# Reading an antibody interface with a CHY-type domain

The target is a CHY-type domain-containing protein, and the sequence shown may be just one domain of it.

Target sequence: MKLFLFQGKKIEKKRSEKSVIVKGLDLDIHTRCRHYAAQRDIIAIKFKCCDTYFACFECHEEIADHPSLVWNKEERNTTAVLCGSCSHQLTIQEYMDSKNYCPKCHSAFNPGCQNHYHLYFGS

The binder is an antibody Fv, with starting sequences: VH: EVQLVQSGAEVKKPGSSVKVSCKASGGTFSKSIFSWVRQAPGQGLEWMGAIIVINGYTNYAQKFQGRVTITADESTSTAYMELSSLRSEDTAVYYCARKGSGTFALAYWGQGTLVTVSS VL: NFMLTQPHSVSESPGKTVTISCTRSSGKIRRKLVQWYQQRPGSAPTTVIYEASKRPSGVPDRFSGSIDSSSNSASLTISGLKTEDEADYYCQSIDLSSDIYIFGGGTKLTVL

Backbone model:
């Protein structure tokens, strides 16, 4: 997984089929960003408006040239959450049902993110 | 409609603790996120912390970290705020508030609980 | 965390228009993160604007809100002032990185 800045499409291509691009500001290898840098801040979100993973809402608003769109309740079977620890991708529903742990690698997610689900996912 | 009814006024001595209750009716309690906000006499609103009922996650303002505990009891649909090591400057009206669905707005407020700390 | 700065007081005559500012000290002010509350003496606050410009049901359309990105501020505008609008007004936002709610210092509106 590689960080992109303004320099066009980055590529540090992994030879695996799991080459996933995450955008953000001051990203680390676990998709923490300038805005969320705590140990459990390892989730990236795919934004409906551009089909692109960002580390958080603020990263999208600072980088993107368009407003964010929210996934509808009917779209919760869409794969739109990435575990930054192991690169496993989850549907929105799988993430909501995960009890704040990655189902593949068991890394802990930040339970406080539920406070701002409405920025990403419709009710 | 969501209604929040708080416990009555209290007079406390410095060094003691107070626990204020906030009984919720209407809406779905388990989906609630409650904040506690205080207001000293003649002063502005000060956010103390919040709880996400369904997962028990609490978050506190740095000023109150170590002195405040926010809890929720689903069986009685009641949120609580406990403040320890009380000082005279903790004299204030303490409000519970519930976050609105799909917004950060504190859409529903309790009537407030006056806590007076005096020797 | 950031601070939200409001004027301490504003006054204006009935029928006129008043604007109350709310300036964020660091980080960009964002429409979705800004609320305004009215608090009359002896009462709990009530929401008059959410998401910078939206009104809850029951709030008159003479209450409006806006964002000015260049000054990193939000504004609450009350047109057609009535004596019942005399109250304290608080802006509020959230620091998403820490999930901390932040209130402005409050503005006392006097209707003369």
């Amino acid at each position: 997984m590689k960080l992109f800045l303004f320099q066009g499409k980055k590529i540090e291509k992994k030879r695996s089929e799991k080459s996933v691009i995450v955008k953000g500001l001051d990203l680390d290898i676990h998709t923490r960003c300038r805005h969320y840098a705590a140990q459990r801040d390892i989730i990236a979100i795919k934004f409906k408006c551009c089909d692109t993973y960002f580390a958080c809402f603020e990263c999208h608003e600072e980088i993107a040239d368009h407003p964010s769109l929210v996934w509808n309740k009917e779209e919760r079977n869409t794969t739109a959450v990435l575990c930054g620890s192991c690169s496993h991708q989850l549907t929105i529903q799988e993430y909501m049902d995960s009890k704040n742990y990655c189902p593949k690698c068991h890394s802990a997610f930040n339970p406080g993110c539920q406070n701002h689900y409405h920025l990403y996912f419709g009710s | 409609e969501v209604q929040l009814v708080q416990s009555g006024a209290e007079v406390k001595k410095p060094g003691s603790s107070v626990k204020v209750s906030c009984k919720a009716s209407g809406g779905t309690f388990s989906k609630s996120i409650f904040s506690w906000v205080r207001q000293a006499p003649g002063q502005g609103l000060e956010w103390m912390g919040a709880i996400i009922v369904i997962n028990g996650y609490t978050n506190y303002a740095q000023k109150f970290q170590g002195r405040v505990t926010i809890t929720a009891d689903e069986s009685t649909s009641t949120a609580y705020m406990e403040l320890s090591s009380l000082r005279s400057e903790d004299t204030a009206v303490y409000y519970c508030a519930r976050k609105g669905s799909g917004t950060f707005a504190l859409a529903y407020w309790g009537q407030g609980t006056l806590v007076t700390v005096s020797s | 965390n950031f601070m939200l700065t409001q004027p301490h007081s504003v006054s204006e005559s009935p029928g006129k228009t008043v604007t109350i500012s709310c300036t964020r000290s660091s980080g960009k002010i964002r429409r979705k993160l800004v609320q305004w509350y009215q608090q009359r003496p002896g009462s709990a606050p009530t929401t008059v604007i959410y998401e910078a410009s939206k009104r809850p049901s029951g709030v008159p359309d003479r209450f409006s809100g806006s964002i000015d990105s260049s000054s990193n501020s939000a504004s609450l505008t009350i047109s057609g002032l009535k004596t019942e609008d005399e109250a304290d007004y608080y802006c509020q936002s959230i620091d998403l990185s820490s999930d901390i709610y932040i209130f402005g210092g409050g503005t006392k509106l006097t209707v003369l």

The site combines helical target residues, including Phe57, Glu58, Glu61 and much of the stretch from Pro111 to Leu119, with loop residues such as His35, Tyr36, Lys99, Asn100 and Asn110. Numbering runs sequentially along each chain and follows no antibody scheme.

Every complex here is modeled, so structures and binding outcomes alike are predictions, not measurements. Each design is built from and compared with the baseline, the best design so far.

## Contacts along the target's helices

What happens when light-chain Asp99, in CDR-L3, changes to His?

Result: The edit is predicted to weaken binding. Asp99 hydrogen-bonds to target His116, whereas the His design cannot be placed reliably on the target. A small, negatively charged acceptor probably suits that histidine better than another ring does. Asp99 stays.

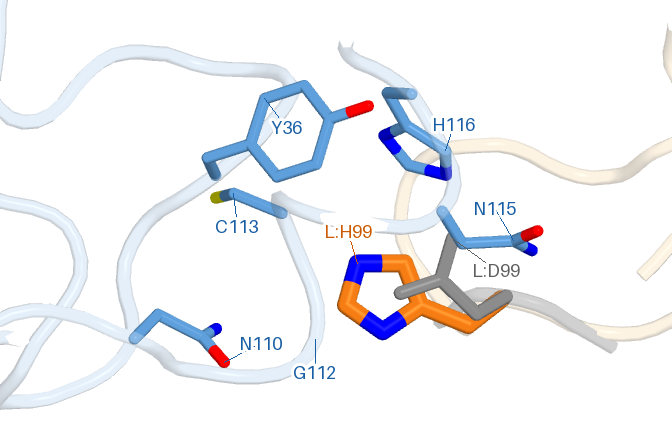
Light-chain Asp99 to His near target Tyr36, Asn115 and His116, with the old side chain gray, the new one orange and target residues blue. Throughout, dashed lines are the polar contacts of just the one model drawn; the description keeps to bonds found in a majority of the models.

How does light-chain Arg30 to Phe, in CDR-L1, fare?

Result: It underperforms in silico and is dropped. Arg30 forms a salt bridge with target Glu58 and rests against Glu61. The Phe design has no dependable bound structure, but an uncharged, oily ring is plausibly a poor partner for two acidic residues.

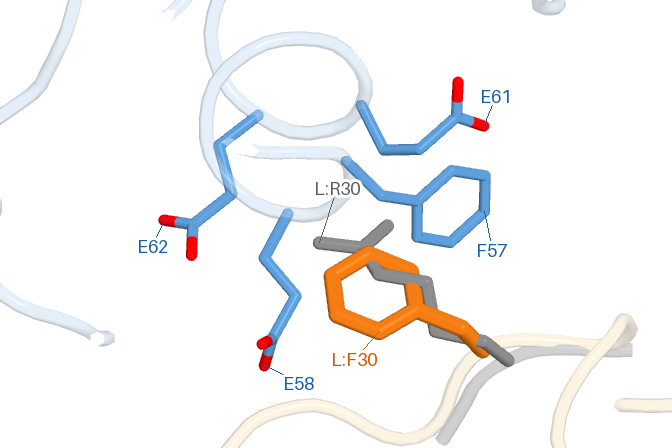
Light-chain Arg30 to Phe beside target Phe57, Glu58, Glu61 and Glu62.

What does heavy-chain Phe104 to Ile do in CDR-H3?

Result: This edit is expected to hurt badly, so Phe104 stays. Its ring lies against target Asn115, His116, His118 and Leu119, and with Ile the binding arrangement becomes uncertain. Since Ile is also hydrophobic, the broad, flat shape of Phe seems to matter.

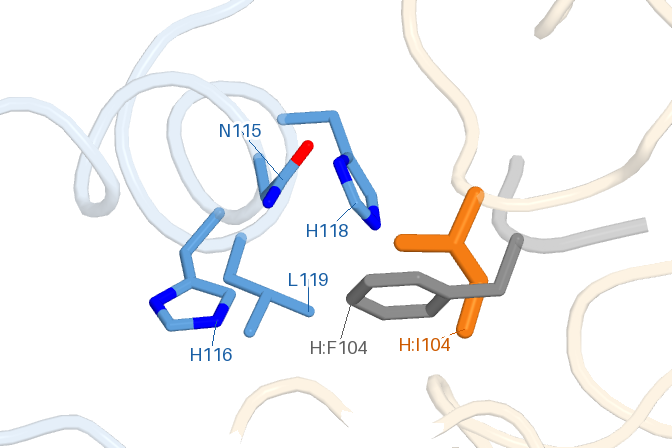
Heavy-chain Phe104 to Ile among target Asn115, His116, His118 and Leu119.

What follows from pairing heavy-chain Tyr57 to Ile, in CDR-H2, with light-chain Arg30 to Lys?

Result: The pair is predicted to weaken binding greatly, and neither edit is kept. In the baseline, Tyr57 covers target Pro111 and Gly112 while Arg30 pairs with target Glu58. Ile removes a ring, and Lys keeps the charge with less reach. No trustworthy complex emerges, and this design cannot separate their effects.

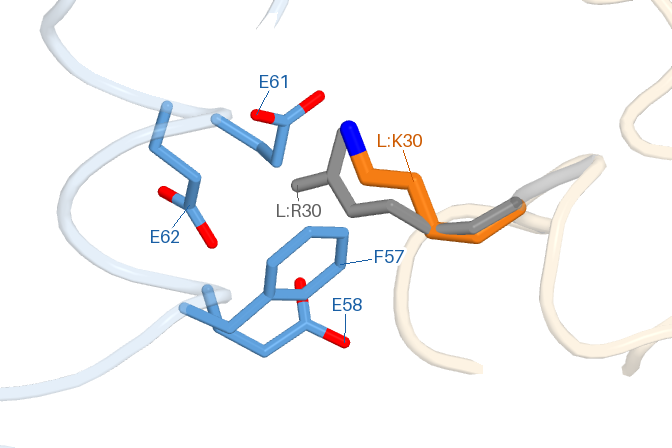
Light-chain Arg30 to Lys, laid onto the earlier design's pose, near target Glu58 and Glu61.

How about heavy-chain Phe104 to Thr together with light-chain Arg30 to His?

Result: The design underperforms by a wide margin in silico and is discarded. It gives up both the ring against target His116 and Leu119 and the arginine paired with target Glu58. Its placement is too uncertain to show what the replacements do.

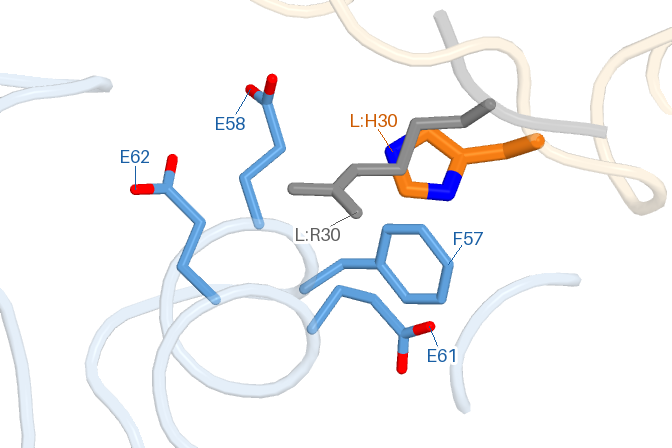
Light-chain Arg30 to His with target Phe57, Glu58, Glu61 and Glu62.

What does light-chain Arg30 to His do alone?

Result: It is expected to hurt, so the starting design remains the baseline. His30 leans on target Phe57 and hydrogen-bonds to Glu61, and light-chain Leu96 gains contact with target Glu58. The salt bridge is gone, however, and a mostly neutral His apparently cannot make up for it. The loss is smaller than for the preceding pair, suggesting that Phe104 to Thr adds its own cost.

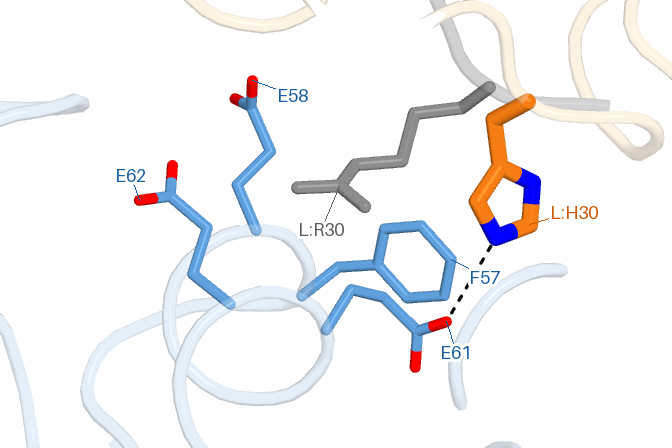
Light-chain Arg30 to His beside target Phe57, Glu58 and Glu61.

## The target's loops and the interface rim

What is the effect of heavy-chain Asn55 to Trp, in CDR-H2?

Result: The edit is predicted to strengthen binding and enters the baseline. Asn55 hydrogen-bonds to target Gln114 and the backbone of Pro111. Trp keeps a bond to Gln114 and spreads across target Lys99, Asn100 and Pro111, while light-chain Leu96 picks up target Glu58. The broader packing likely outweighs the lost backbone bond.

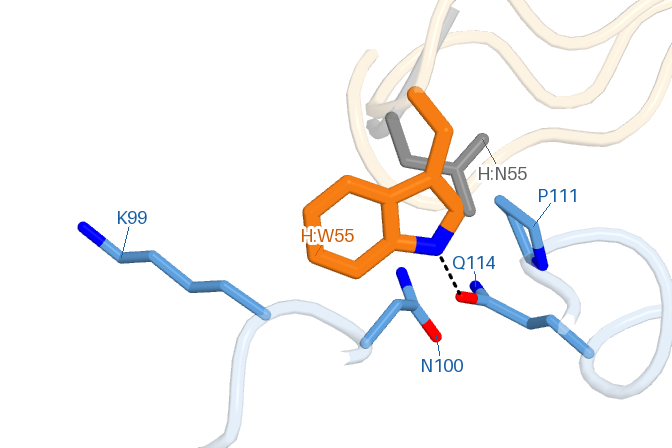
Heavy-chain Asn55 to Trp with target Lys99, Asn100, Pro111 and Gln114.

How does light-chain Ser97 to Gly, in CDR-L3, compare?

Result: It outperforms the baseline in silico and is carried forward. Ser97 sits against target His35, whereas Gly only grazes His35 and Tyr36. Light-chain Arg30 and Leu96 also lose packing against target Glu58. These contacts do not explain the gain, though glycine may let the loop bend more comfortably.

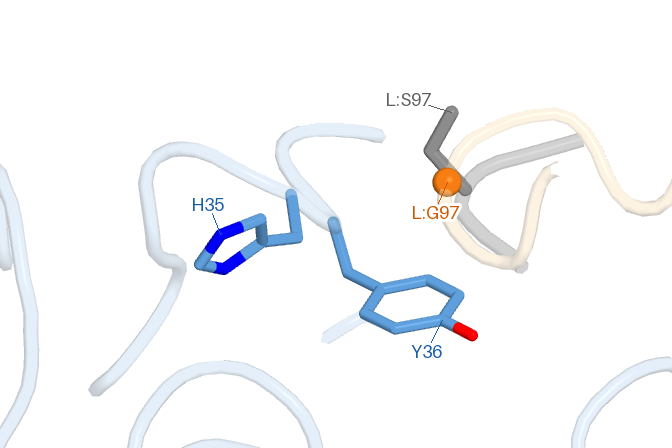
Light-chain Ser97 to Gly next to target His35 and Tyr36.

What comes of heavy-chain Gly100 to Ser plus Thr103 to His, both in CDR-H3?

Result: Together they are expected to help, and both are kept. Position 100 has no lasting contact with the target before or after, and position 103 just brushes target His118 in both designs. The contacts offer no explanation, and neither edit can be credited alone.

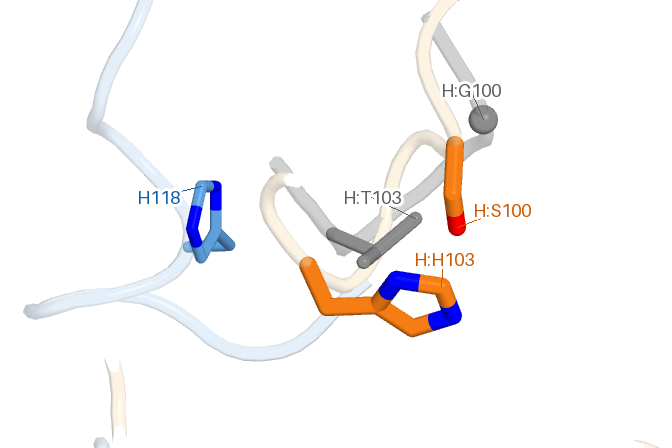
Heavy-chain Thr103 to His and Gly100 to Ser, shown with target His118.

What if heavy-chain Ser101 to Glu, in CDR-H3, accompanies light-chain Ser98 to Gly, in CDR-L3?

Result: This combination is predicted to strengthen binding and becomes the baseline. Ser101 skims target His118 and Ser123, and Glu skims only His118. Gly98 comes just within reach of target Tyr36, where Ser has no stable contact.

Other light-chain contacts shift: Leu33 meets target Leu119, Asp99 settles against target His116, and Leu96 trades target Phe57 and Leu119 for Tyr36. The benefit may lie in this rearrangement, which cannot be assigned to either edit.

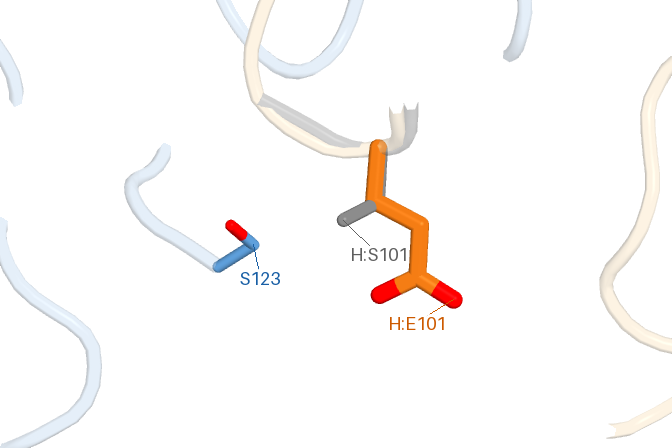
Heavy-chain Ser101 to Glu, shown with target Ser123.

## CDR-L3 around target Tyr36

How do light-chain Gly98 to Tyr and Asp99 to Gln fare together?

Result: They underperform severely in silico and are rejected. Asp99 hydrogen-bonds to target Tyr36 and His116 and lies against Asn115 and His116, while Gln merely rests on target Gly112. Tyr98 finds no steady partner. Light-chain Leu96 shifts its packing from target Tyr36 to Leu119, and light-chain Arg30 regains packing with target Glu58. Losing the Asp bonds is a plausible cause, although bulk at position 98 may contribute.

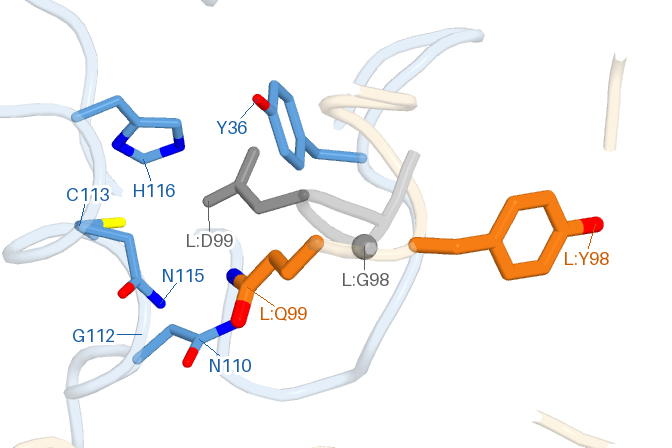
Light-chain Asp99 to Gln and Gly98 to Tyr near target Tyr36, Gly112, Asn115 and His116.

What happens with light-chain Leu96 to Phe?

Result: The edit is expected to help and joins the baseline. Leu96 contacts target Tyr36 through packing and a backbone hydrogen bond. Phe lacks that bond but spans target His35, Tyr36 and Glu58. Light-chain Gly97 gains a backbone-to-backbone hydrogen bond with target His35, and light-chain Asp99 adds packing against target Tyr36. The larger ring seems to seat the loop more snugly.

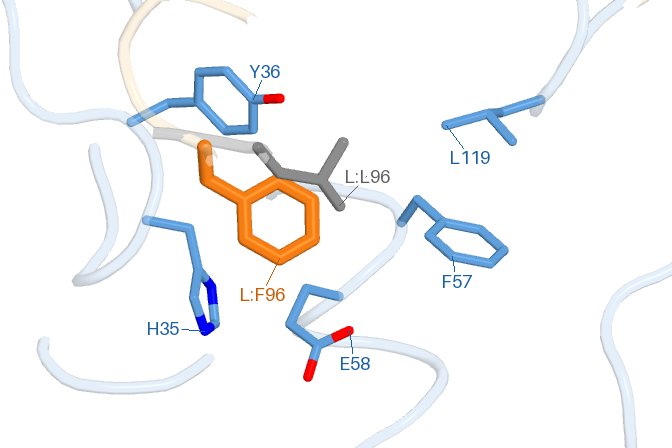
Light-chain Leu96 to Phe among target His35, Tyr36, Phe57, Glu58 and Leu119.

## CDR-H2 and the charged light-chain contacts

What does heavy-chain Tyr57 to Ser do?

Result: It is predicted to weaken binding sharply, so Tyr57 stays. Here Tyr hydrogen-bonds to target Asn110 and covers Pro111 and Gly112. The Ser design yields no convincing bound arrangement. Ser retains a hydroxyl but probably lacks the reach and flat surface that this patch favors.

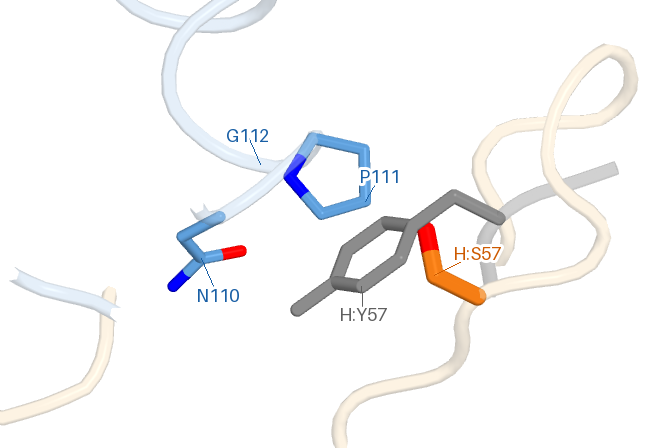
Heavy-chain Tyr57 to Ser beside target Asn110, Pro111 and Gly112.

How does light-chain Arg30 to Lys perform by itself?

Result: It underperforms in silico and is not kept. Lys preserves the salt bridge with target Glu58 but loses the contact with Glu61. Charge alone therefore appears insufficient, as the longer, broader Arg engages both glutamates.

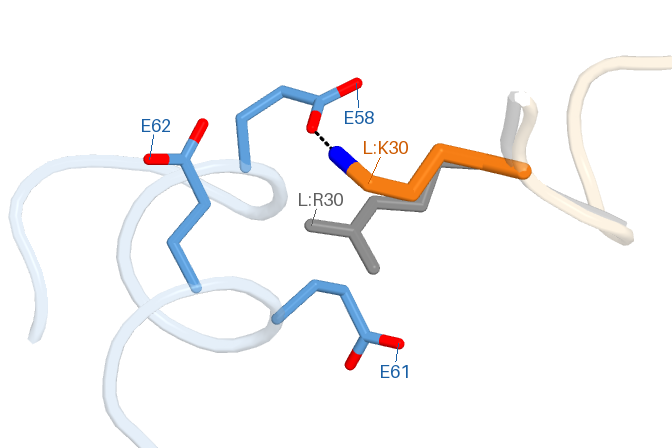
Light-chain Arg30 to Lys near target Glu58, Glu61 and Glu62.

What results from heavy-chain Ile52 to Asp, in CDR-H2, with light-chain Asp99 to Asn?

Result: The pair is expected to hurt greatly, and the baseline stands. Ile52 nestles against target Gly112, Gln114 and Asn115, while Asp99 bonds to target Tyr36 and His116. The edited antibody cannot be positioned with confidence. Burying a charge at position 52, removing one at position 99, or both could be responsible.

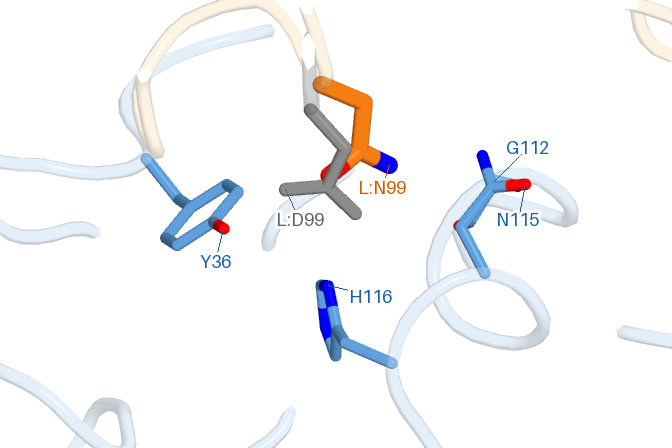
Light-chain Asp99 to Asn, laid onto the earlier design's pose, near target Tyr36, Asn115 and His116.

## The whole interface

The best design carries heavy-chain Trp55, Ser100, Glu101 and His103 with light-chain Phe96, Gly97 and Gly98. It far outperforms the start in silico, and its interface is modeled with confidence.

Its sequences: VH: EVQLVQSGAEVKKPGSSVKVSCKASGGTFSKSIFSWVRQAPGQGLEWMGAIIVIWGYTNYAQKFQGRVTITADESTSTAYMELSSLRSEDTAVYYCARKSEGHFALAYWGQGTLVTVSS VL: NFMLTQPHSVSESPGKTVTISCTRSSGKIRRKLVQWYQQRPGSAPTTVIYEASKRPSGVPDRFSGSIDSSSNSASLTISGLKTEDEADYYCQSIDFGGDIYIFGGGTKLTVL

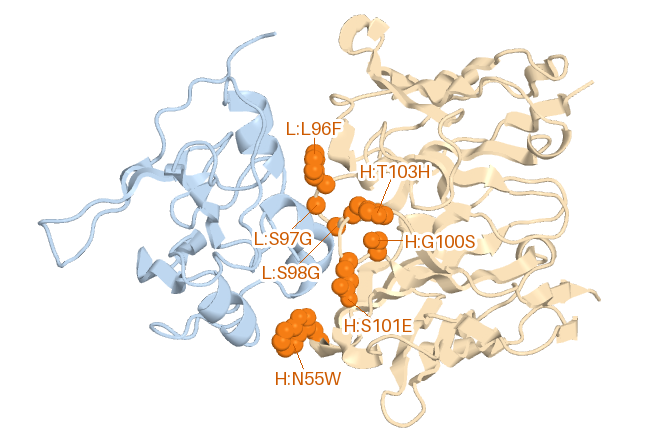
The final complex, with the target pale blue, the binder pale orange and side chains that differ from the start as orange spheres.

On the heavy chain, the predictions favor broad aromatic side chains: Phe104 against target His116, His118 and Leu119, Tyr57 over target Pro111 and Gly112, and Trp55 across target Lys99, Asn100 and Pro111. Heavy-chain Ile52 adds nonpolar packing and heavy-chain Lys99 hydrogen-bonds to target His118, though neither is tested alone.

On the light chain, they favor Arg30 facing target Glu58 and Glu61, aromatic Phe96 beside target His35 and Tyr36, and short, acidic Asp99 bonding to target Tyr36 and His116. Gly is favored at position 97, while its support at position 98 comes only from paired edits.

The predictions argue against shrinking heavy-chain Tyr57 or Phe104 and against replacing light-chain Arg30 or Asp99. Even an edit that preserves charge or hydrophobic character can weaken predicted binding, apparently because side-chain shape matters too.